The target is the ribonuclease P protein component from Pseudomonadota.

Target sequence: MASYPRTCRLTRPSEFQYVFERGLHRRVQVQGLFARVRESSSSQARLGFALSKRSLKHAVDRNRVKRLTRESFRLHREQLPRLDMVIITQSEVAQLNNAAILQQLDILWEQLSRLYPALKTTPQAKLTV

Starting minibinder: SEEEEQEEENMRLIEEYIELINELLPEFYELKEKQEKGELTPEEILDVILIMIEIMMYIDNIWDLGYDTPELDEIDELAAMSMDEAMKLEAQQ

In silico complex, binder last:
């Protein structure tokens, strides 16, 4: 089962500053949300959020979007390019059910992989005792 | 009780996030005023985006802990509007 460790989470202001540095990031749009992305300074893909009541009035919807996004990221992170990603929601996302949100996230991951083929994480065989 | 200890810890965290927001408010209002006057430099457009995200992150953490006030709603709305406008300006550069 894929893990979601703290090292793949963007939670500090400096980590967001890194993503938003002028001229070094891209925006990738799907239905109801978009990501600001930049080549990660770490060896793995990392995920952060910028949500507000302006786009998602109800806490249950904000928590739903965060949970679904984290779950989808966790399942795909080993195949994702090594990007730092900030997810930003738009009000349309509240109208999407869980399956539709997961479908949009699948589209997002595919688009990122297409845009950044050279940054893909290489699977590694584990030799553990 | 364990429930009482958790509630006390939650209130402590809420107070810490509020203090962090309060530390940012002078810069938040200064940048917002420049934005309303159309006086932001390209570097300040990025500063707007980043400070508004930081404030929104602290507010979201407060909401996750179950605390919500009209003052937090007002600050969140202002930050989100300012960030959206700044991102549009950034895209025009």

All structures here, and the effect of every mutation, are inferred from computer predictions rather than measured.

## Candidate 1: positions 57, 80, 81 and 90

In predicted binding, is a binder with Met57Phe, Ala80Asp, Met81Asp and Glu90Met an improvement or a regression over the starting design? A large regression.

Originally, Met57 in the binder's second helix rests against the target's Phe16. In its third helix, Ala80 and Met81 lean on target Arg54, and Glu90 forms a salt bridge with target Arg36. The variant cannot be placed reliably, so no single mutation can be blamed. The starting design remains the parent, the best design so far.

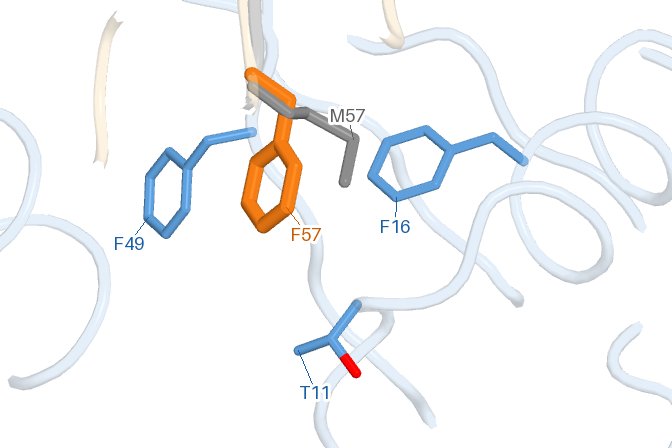
Met57Phe laid onto the parent's pose, with the old side chain gray, the new one orange and target Thr11, Phe16 and Phe49 blue. Only one of the repeated predictions is pictured each time, with dashes for its possible hydrogen bonds; a bond that most other predictions lack is treated as absent in the text.

## Candidate 2: positions 49, 50 and 76

If we introduce Ile49Thr, Leu50Ala and Asp76Gln, does predicted binding go down? No, it rises sharply, and this candidate becomes the parent.

The binder's Ile49 and Leu50 both press on target Phe20, whereas their smaller replacements only graze the target. Gln76 keeps Asp76's contact with target Ser52 but hydrogen bonds to the target backbone at Leu51 instead of Lys53. The whole binder shifts, bringing its first helix's Glu16 and Tyr17 onto target Pro13. Less bulk and a longer polar side chain may allow a better seating, though their contributions are not separated.

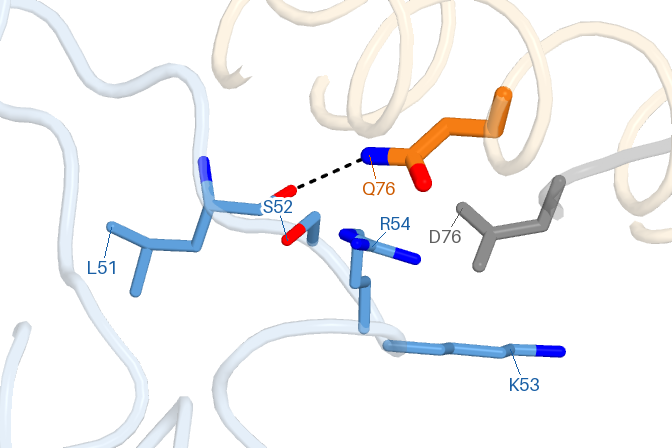
Asp76Gln beside target Leu51, Ser52, Lys53 and Arg54.

## Candidate 3: positions 54, 80 and 90

Can Glu54Arg, Ala80Gly and Glu90Gln be regarded as beneficial for engaging the target? No, they are predicted to be strongly detrimental.

Binder position 54 still touches target Phe20, but Gly80 nearly lets go of target Arg54, and Gln90 loses the parent's salt bridge to target Arg27. Making the binder more positive probably suits this arginine-rich surface poorly, and glycine may also loosen the third helix.

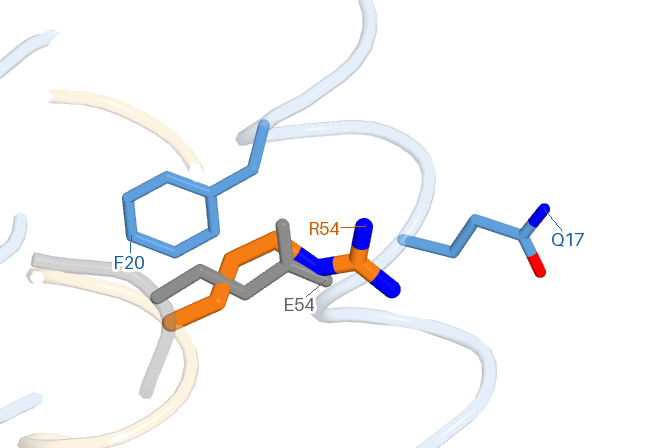
Glu54Arg with target Gln17 and Phe20.

## Candidate 4: positions 47, 54 and 61

Do Asp47Tyr, Glu54Ala and Asn61Phe make for an improvement or a regression? A large predicted regression.

Along the second helix, Tyr47 and Phe61 turn glancing contacts into packing against the target's Arg22 and Thr11, and Ala54 stays on target Phe20. However, binder Asp60 loses its hydrogen bond to the backbone of target Leu51. The new rings may gain their contacts at the expense of a more useful polar one.

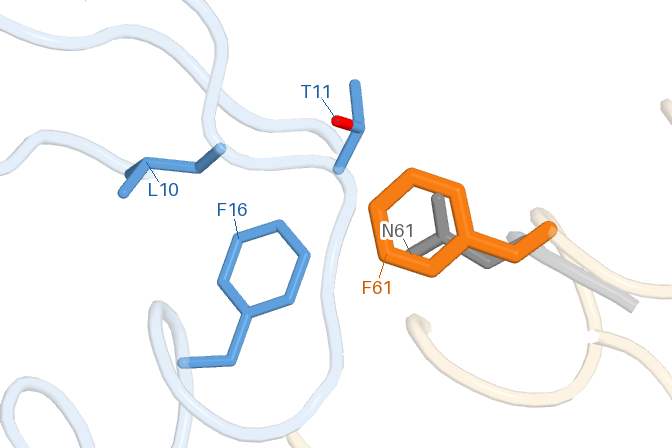
Asn61Phe near target Leu10, Thr11 and Phe16.

## Candidate 5: positions 17 and 73

So if we introduce Tyr17Phe and Asp73Gln, does predicted binding go down? Yes, it drops steeply.

Phe17 still lies against the target's Pro13 and Phe16, but without a hydroxyl it cannot hydrogen bond to the backbone of target Thr11. In the third helix, neutral Gln73 gives up a salt bridge to target Lys53. This candidate alone cannot tell us which loss matters.

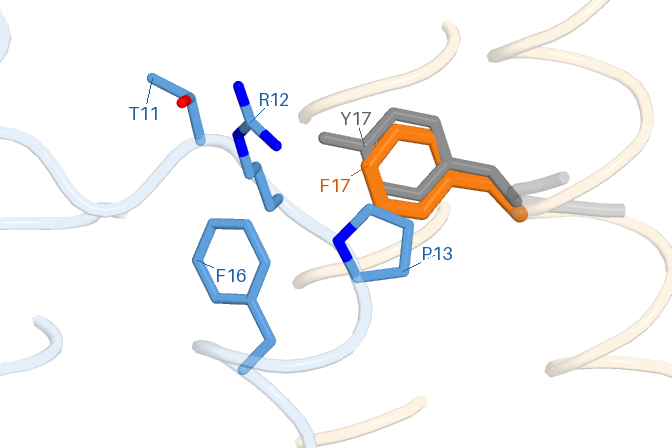
Tyr17Phe with target Thr11, Pro13 and Phe16.

## Candidate 6: positions 53 and 84

Are Ile53Tyr and Asp84Gln beneficial for modelled binding? No, they are highly detrimental.

The parent's Ile53 nestles among the target's Phe20, Phe34, Arg36 and Ile88, while its Asp84 pairs with target Arg54. The variant has no dependable pose. Tyrosine may be too large for that pocket, and glutamine lacks the charge for a salt bridge.

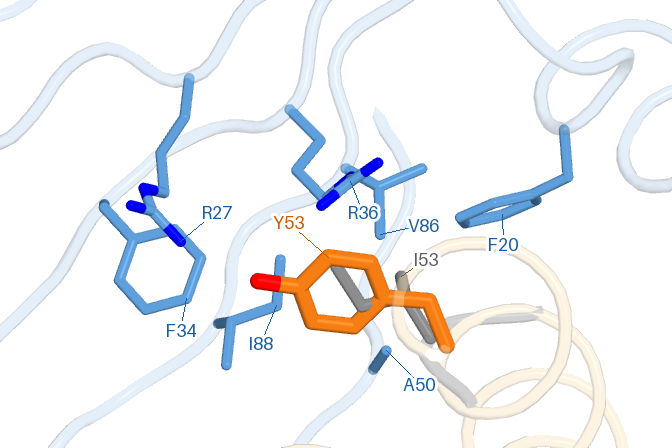
Ile53Tyr among target Phe20, Phe34, Arg36 and Ile88.

## Candidate 7: positions 17, 51 and 90

Is the variant with Tyr17Leu, Ile51Met and Glu90Leu an improvement or a regression? Neither; it is predicted to perform on par, and the parent stays.

Leu17 covers the target's Pro13 and Phe16 without tyrosine's hydrogen bond. Met51 loses a faint contact with target Arg22, and Leu90 gives up the salt bridge to target Arg27. Both polar links look dispensable, although new contacts, including a bridge from binder Asp47 to target Arg22, may compensate. That casts suspicion on Asp73Gln in candidate 5.

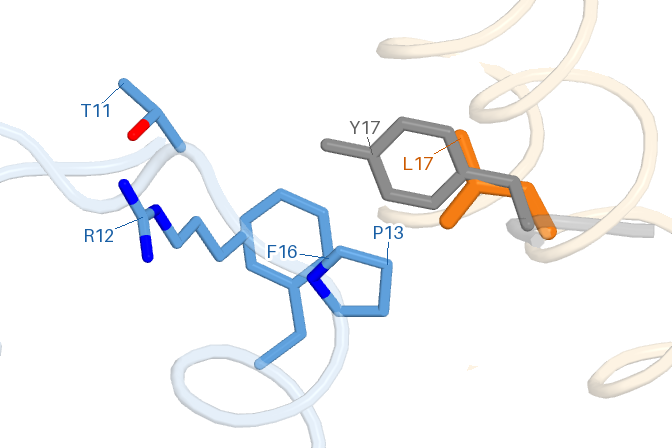
Tyr17Leu with target Thr11, Pro13 and Phe16.

## Candidate 8: positions 27 and 80

With Glu27Trp and Ala80Pro, does predicted binding fall? Yes, a long way.

Trp27, in the first helix, forfeits a salt bridge to target Arg22. Pro80 no longer touches target Arg54, and the binder's Glu77 salt bridge and Met81 packing with that arginine go too. Proline lacks the backbone hydrogen that a helix relies on, so it plausibly distorts this stretch.

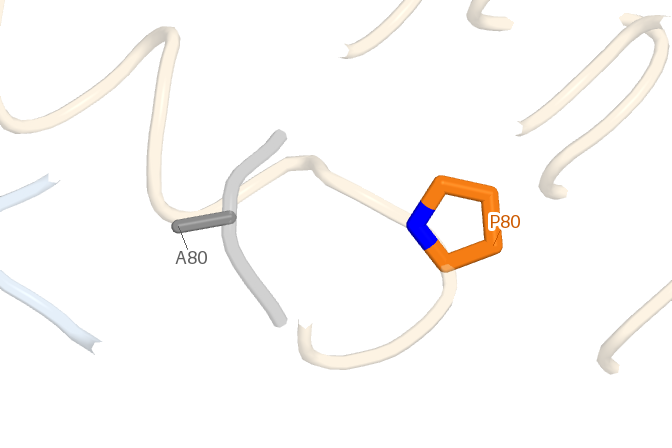
Ala80Pro, with the old binder laid onto the new pose and no target residue close enough to draw.

## Candidate 9: positions 27, 50 and 76

Can Glu27Ser, Ala50Val and Gln76Ile be counted as beneficial? No, the prediction is far worse.

No trustworthy pose emerges, so the clues come from the parent. Serine removes the charge that pairs with target Arg22, valine adds bulk near target Phe20, and an isoleucine side chain cannot reproduce Gln76's hydrogen bond to target Leu51. Any of these could contribute.

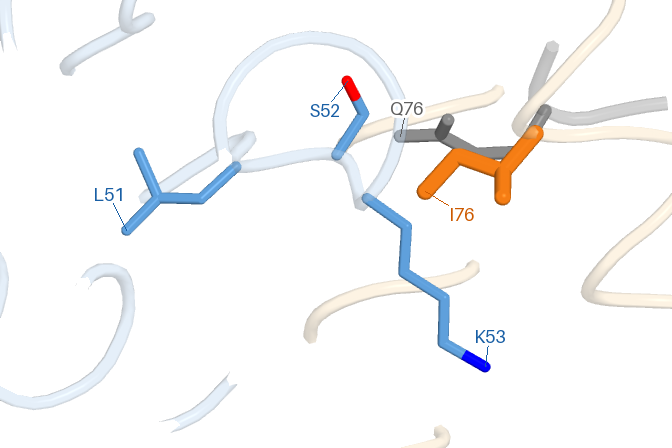
Gln76Ile beside target Leu51, Ser52 and Lys53.

## Candidate 10: positions 51 and 77

Are Ile51Asn and Glu77Arg a step forward or back in predicted binding? A long step back.

The parent's Ile51 only brushes target Arg22, but its Glu77 forms a salt bridge with target Arg54. Reversing that charge would put like charges side by side. Repulsion is a reasonable guess, though the variant's placement is too uncertain to show it.

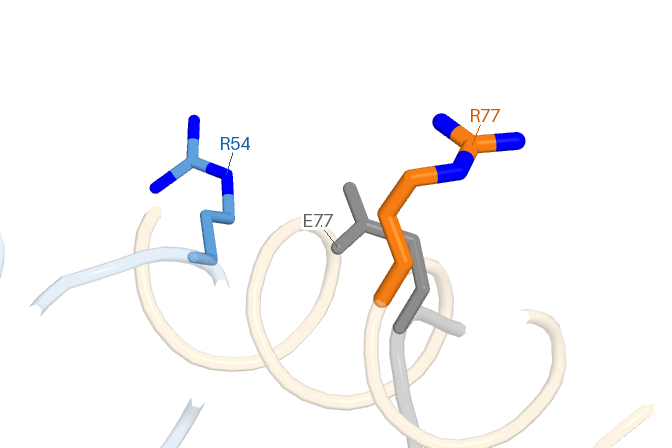
Glu77Arg with target Arg54.

## Candidate 11: positions 50 and 73

If we make Ala50Tyr and Asp73Glu, does modelled binding go down? Yes, it drops heavily.

Tyr50 reaches much further than alanine and settles against the target's Arg22, His25 and Arg36. Glu73 keeps its negative charge yet loses the salt bridge to target Lys53. Side-chain length may matter as well as charge at position 73, or the tyrosine may disturb the fit.

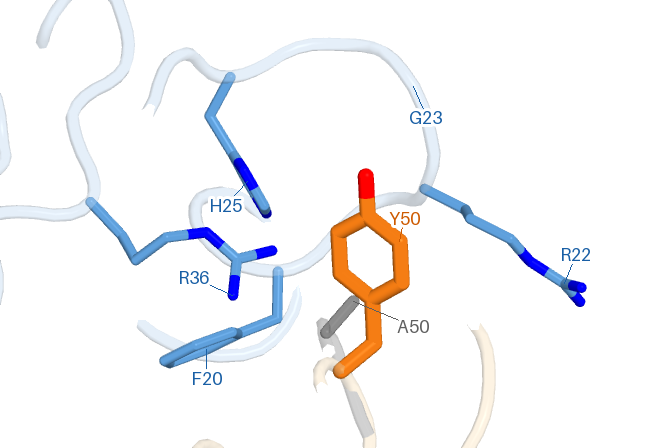
Ala50Tyr near target Phe20, Arg22, His25 and Arg36.

## Candidate 12: positions 56 and 66

Can Met56Ile and Gly66Asp be regarded as beneficial for engaging the target? Yes, predicted binding improves, and both pass into the new parent.

In the second helix, Ile56 keeps methionine's contact with target Ala50 and adds target Ser52. Binder Gln76 now hydrogen bonds to the target backbone at Lys53 as well as Leu51. The stiffer, branched isoleucine may fit this stretch more snugly. Asp66 sits in a binder loop without a lasting target contact, but its charge could also help.

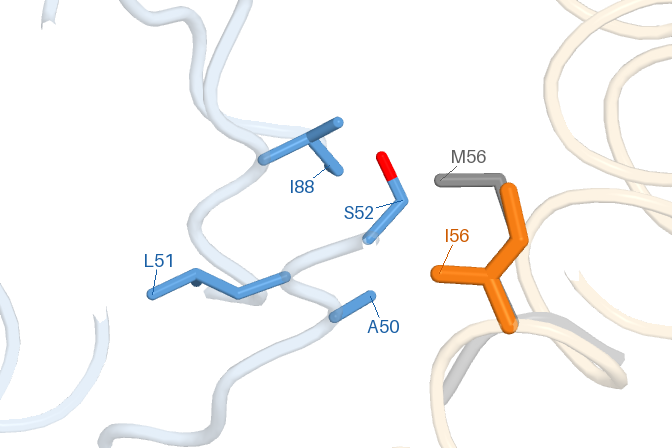
Met56Ile with target Ala50, Leu51, Ser52 and Ile88.

## Candidate 13: positions 60, 64 and 76

Is the Asp60Phe, Asp64Glu and Gln76Asp variant an improvement or a regression over this parent? A large predicted regression.

Phe60 lies against the target's Phe49 and Leu51 but sacrifices aspartate's hydrogen bond to that leucine's backbone and its salt bridge to target Lys66. Glu64 moves its own bridge from target Lys66 to Arg70, and the shorter Asp76 loses glutamine's backbone hydrogen bonds. Hydrophobic contact seems a poor substitute for this polar network.

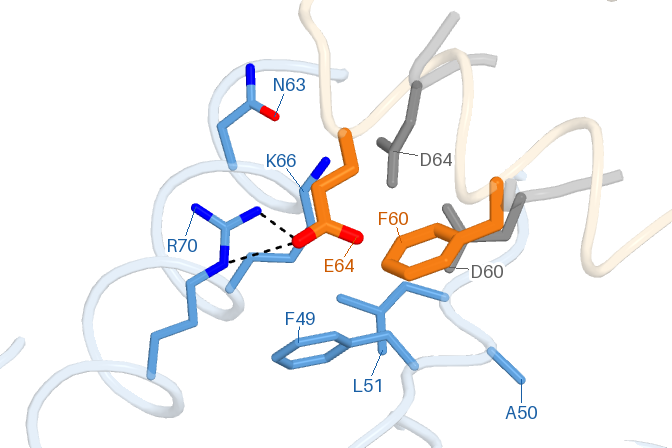
Asp60Phe and Asp64Glu with target Phe49, Leu51, Lys66 and Arg70.

## Candidate 14: positions 57, 73, 81 and 84

Do Met57Glu, Asp73Asn, Met81Val and Asp84Pro bring predicted binding down? Yes, drastically, and no reliable pose remains.

The parent's Met57 sits among the target's Phe16, Phe20, Ala50 and Val86, an oily patch where burying a charge is probably costly. The other mutations remove acidic partners of the target's Lys53 and Arg54, shorten a side chain resting on that arginine, and put proline into the third helix.

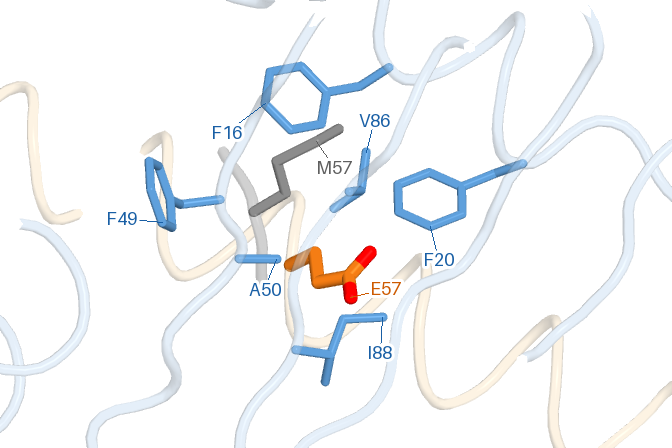
Met57Glu among target Phe16, Phe20, Ala50 and Val86.

## Candidate 15: positions 7, 53, 60 and 76

Are Glu7Lys, Ile53Glu, Asp60Ser and Gln76Asn beneficial? No, together they are predicted to be very detrimental.

Binder position 7 has no stable contact before or after. Glu53 stays against the target's Phe20 and Phe34 and gains a salt bridge to target Arg36. Ser60 keeps the hydrogen bond to target Leu51 but loses the bridge to target Lys66, while Asn76 bonds to the target backbone only at Lys53. Those losses, or the added positive charge at position 7, may outweigh the gain.

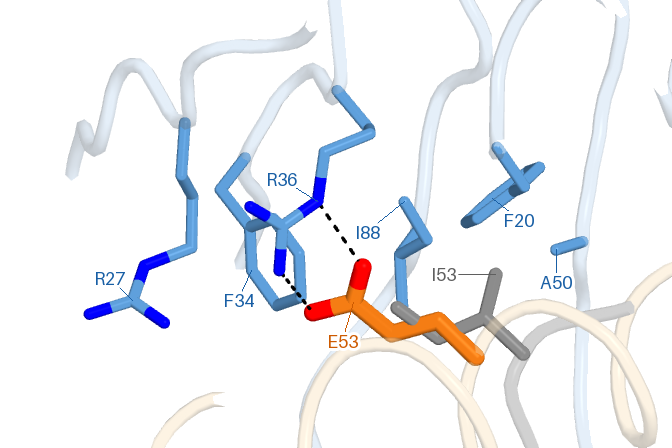
Ile53Glu with target Phe20, Phe34, Arg36 and Ile88.

## Candidate 16: positions 16, 53, 56 and 60

In predicted binding, do Glu16Phe, Ile53Val, Ile56Leu and Asp60Phe improve on the parent or fall behind it? They fall far behind.

These mutations replace a side chain touching target Pro13, trim the one against target Phe34, reshape the one on target Ala50 and remove Asp60's polar links. Without a credible pose, the contacts cannot explain the result, although Asp60Phe is shared with candidate 13.

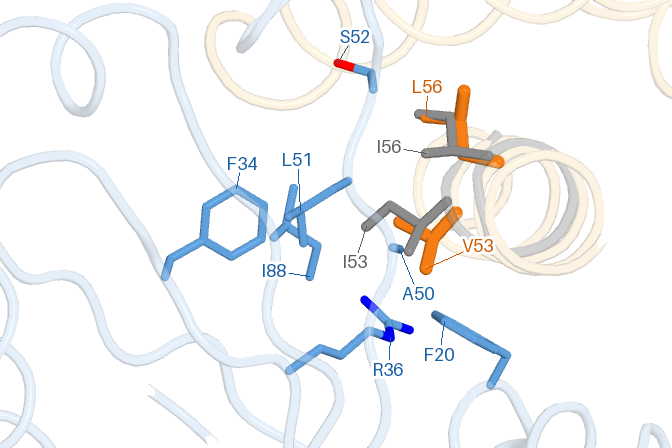
Ile53Val and Ile56Leu laid onto the parent's pose, near target Phe20, Phe34, Ala50 and Ser52.

## Candidate 17: positions 10, 35, 52 and 53

So if we introduce Asn10Asp, Gln35Met, Met52Ala and Ile53Glu, does predicted binding go down? No, it goes up, making this the parent.

Binder positions 10, 35 and 52 make no consistent target contact in either form. Glu53 preserves isoleucine's packing on the target's Phe20, Phe34 and Ile88 while adding a salt bridge to target Arg36. Binder Met83 also joins that hydrophobic patch. Unlike candidate 15, this design keeps Asp60 and Gln76, which may let the new bridge pay off, though the accompanying mutations could help indirectly.

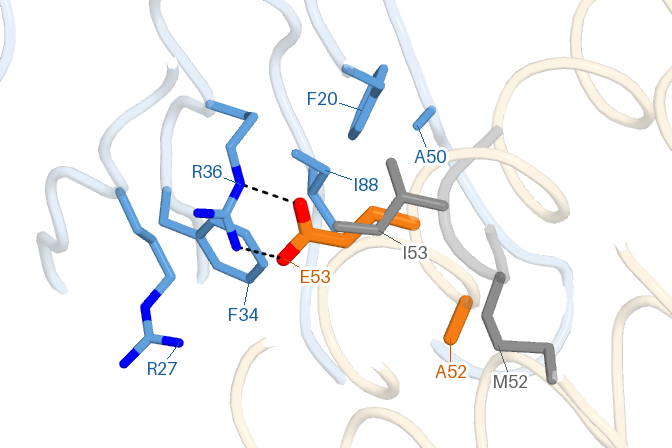
Ile53Glu and Met52Ala with target Phe20, Phe34, Arg36 and Ile88.

## Candidate 18: positions 50, 60, 63 and 77

Can Ala50Ser, Asp60Ile, Trp63Gln and Glu77Gln be regarded as beneficial? No, they are severely detrimental to predicted binding.

Ser50 picks up target Arg22. Ile60 lies along the target's Ala50 to Ser52 but offers neither aspartate's hydrogen bond nor its salt bridge. Gln63 loses tryptophan's packing against the target's Lys53 and Arg62, and Gln77 loses the bridge to target Arg54. The likely cost is a poorer match to this cluster of basic residues.

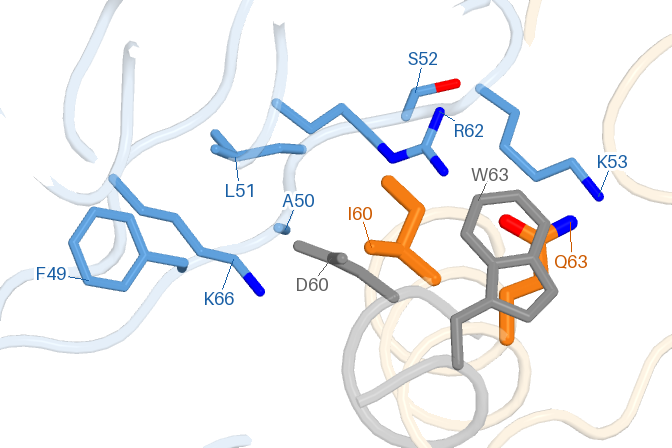
Asp60Ile and Trp63Gln with target Leu51, Lys53, Arg62 and Lys66.

## Candidate 19: positions 47, 61 and 77

Is the Asp47Asn, Asn61Val and Glu77Arg variant an improvement or a regression? A large predicted regression, with no convincing pose.

In the parent, Asp47 touches target Arg22, Asn61 touches target Phe16 and Glu77 pairs with target Arg54. The charge reversal at position 77 echoes candidate 10 and is the leading suspect, though it never appears alone.

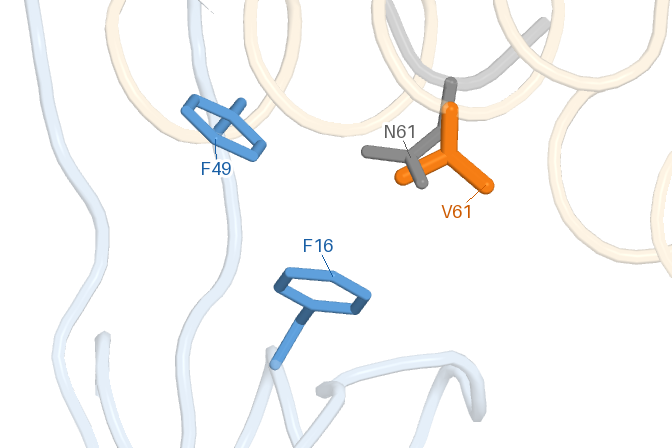
Asn61Val near target Phe16 and Phe49.

## What the predictions favor

The best design is candidate 17, predicted to bind far better than the start. It carries Ile49Thr, Leu50Ala and Asp76Gln from candidate 2, Met56Ile and Gly66Asp from candidate 12, and its own Asn10Asp, Gln35Met, Met52Ala and Ile53Glu.

Final sequence: SEEEEQEEEDMRLIEEYIELINELLPEFYELKEKMEKGELTPEEILDVTAIAEEIIMYIDNIWDLDYDTPELDEIQELAAMSMDEAMKLEAQQ

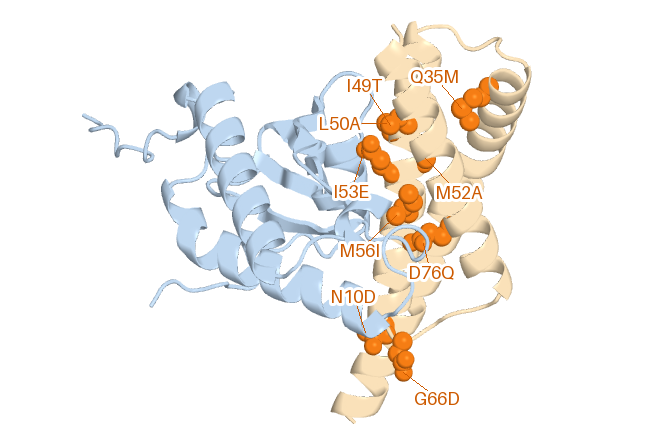
The final complex, with the target pale blue, the binder pale orange and side chains that differ from the start as orange spheres.

The predictions favor a closely fitted hydrophobic center. Binder Met57 covers the target's Phe16, Phe20, Ala50 and Val86, binder Ile56 sits alongside, and binder Met83 and Met87 meet target Phe34. At binder position 53, glutamate can both pack and reach target Arg36. Position 17 appears to accept either tyrosine or leucine over target Pro13.

Around that center, they favor acids facing the target's basic residues: binder Asp60 and Asp64 for target Lys66, binder Asp68 and Asp73 for target Lys53, and binder Glu77 and Asp84 for target Arg54. The binder's Asp60 and Gln76 also hydrogen bond to the backbone of the target loop running from Leu51 to Lys53, while its Trp63 offers a broad ring to the target's Lys53 and Arg62.

Because the mutations come in groups, the warnings are inferences. The predictions disfavor designs that replace the binder's Asp60, Asp73, Gln76 or Glu77, put large rings at positions 50, 53 or 57, bury a charge at 57, or bring proline or glycine into the third helix. Extra packing is generally a poor trade when it costs the polar contacts around that target loop.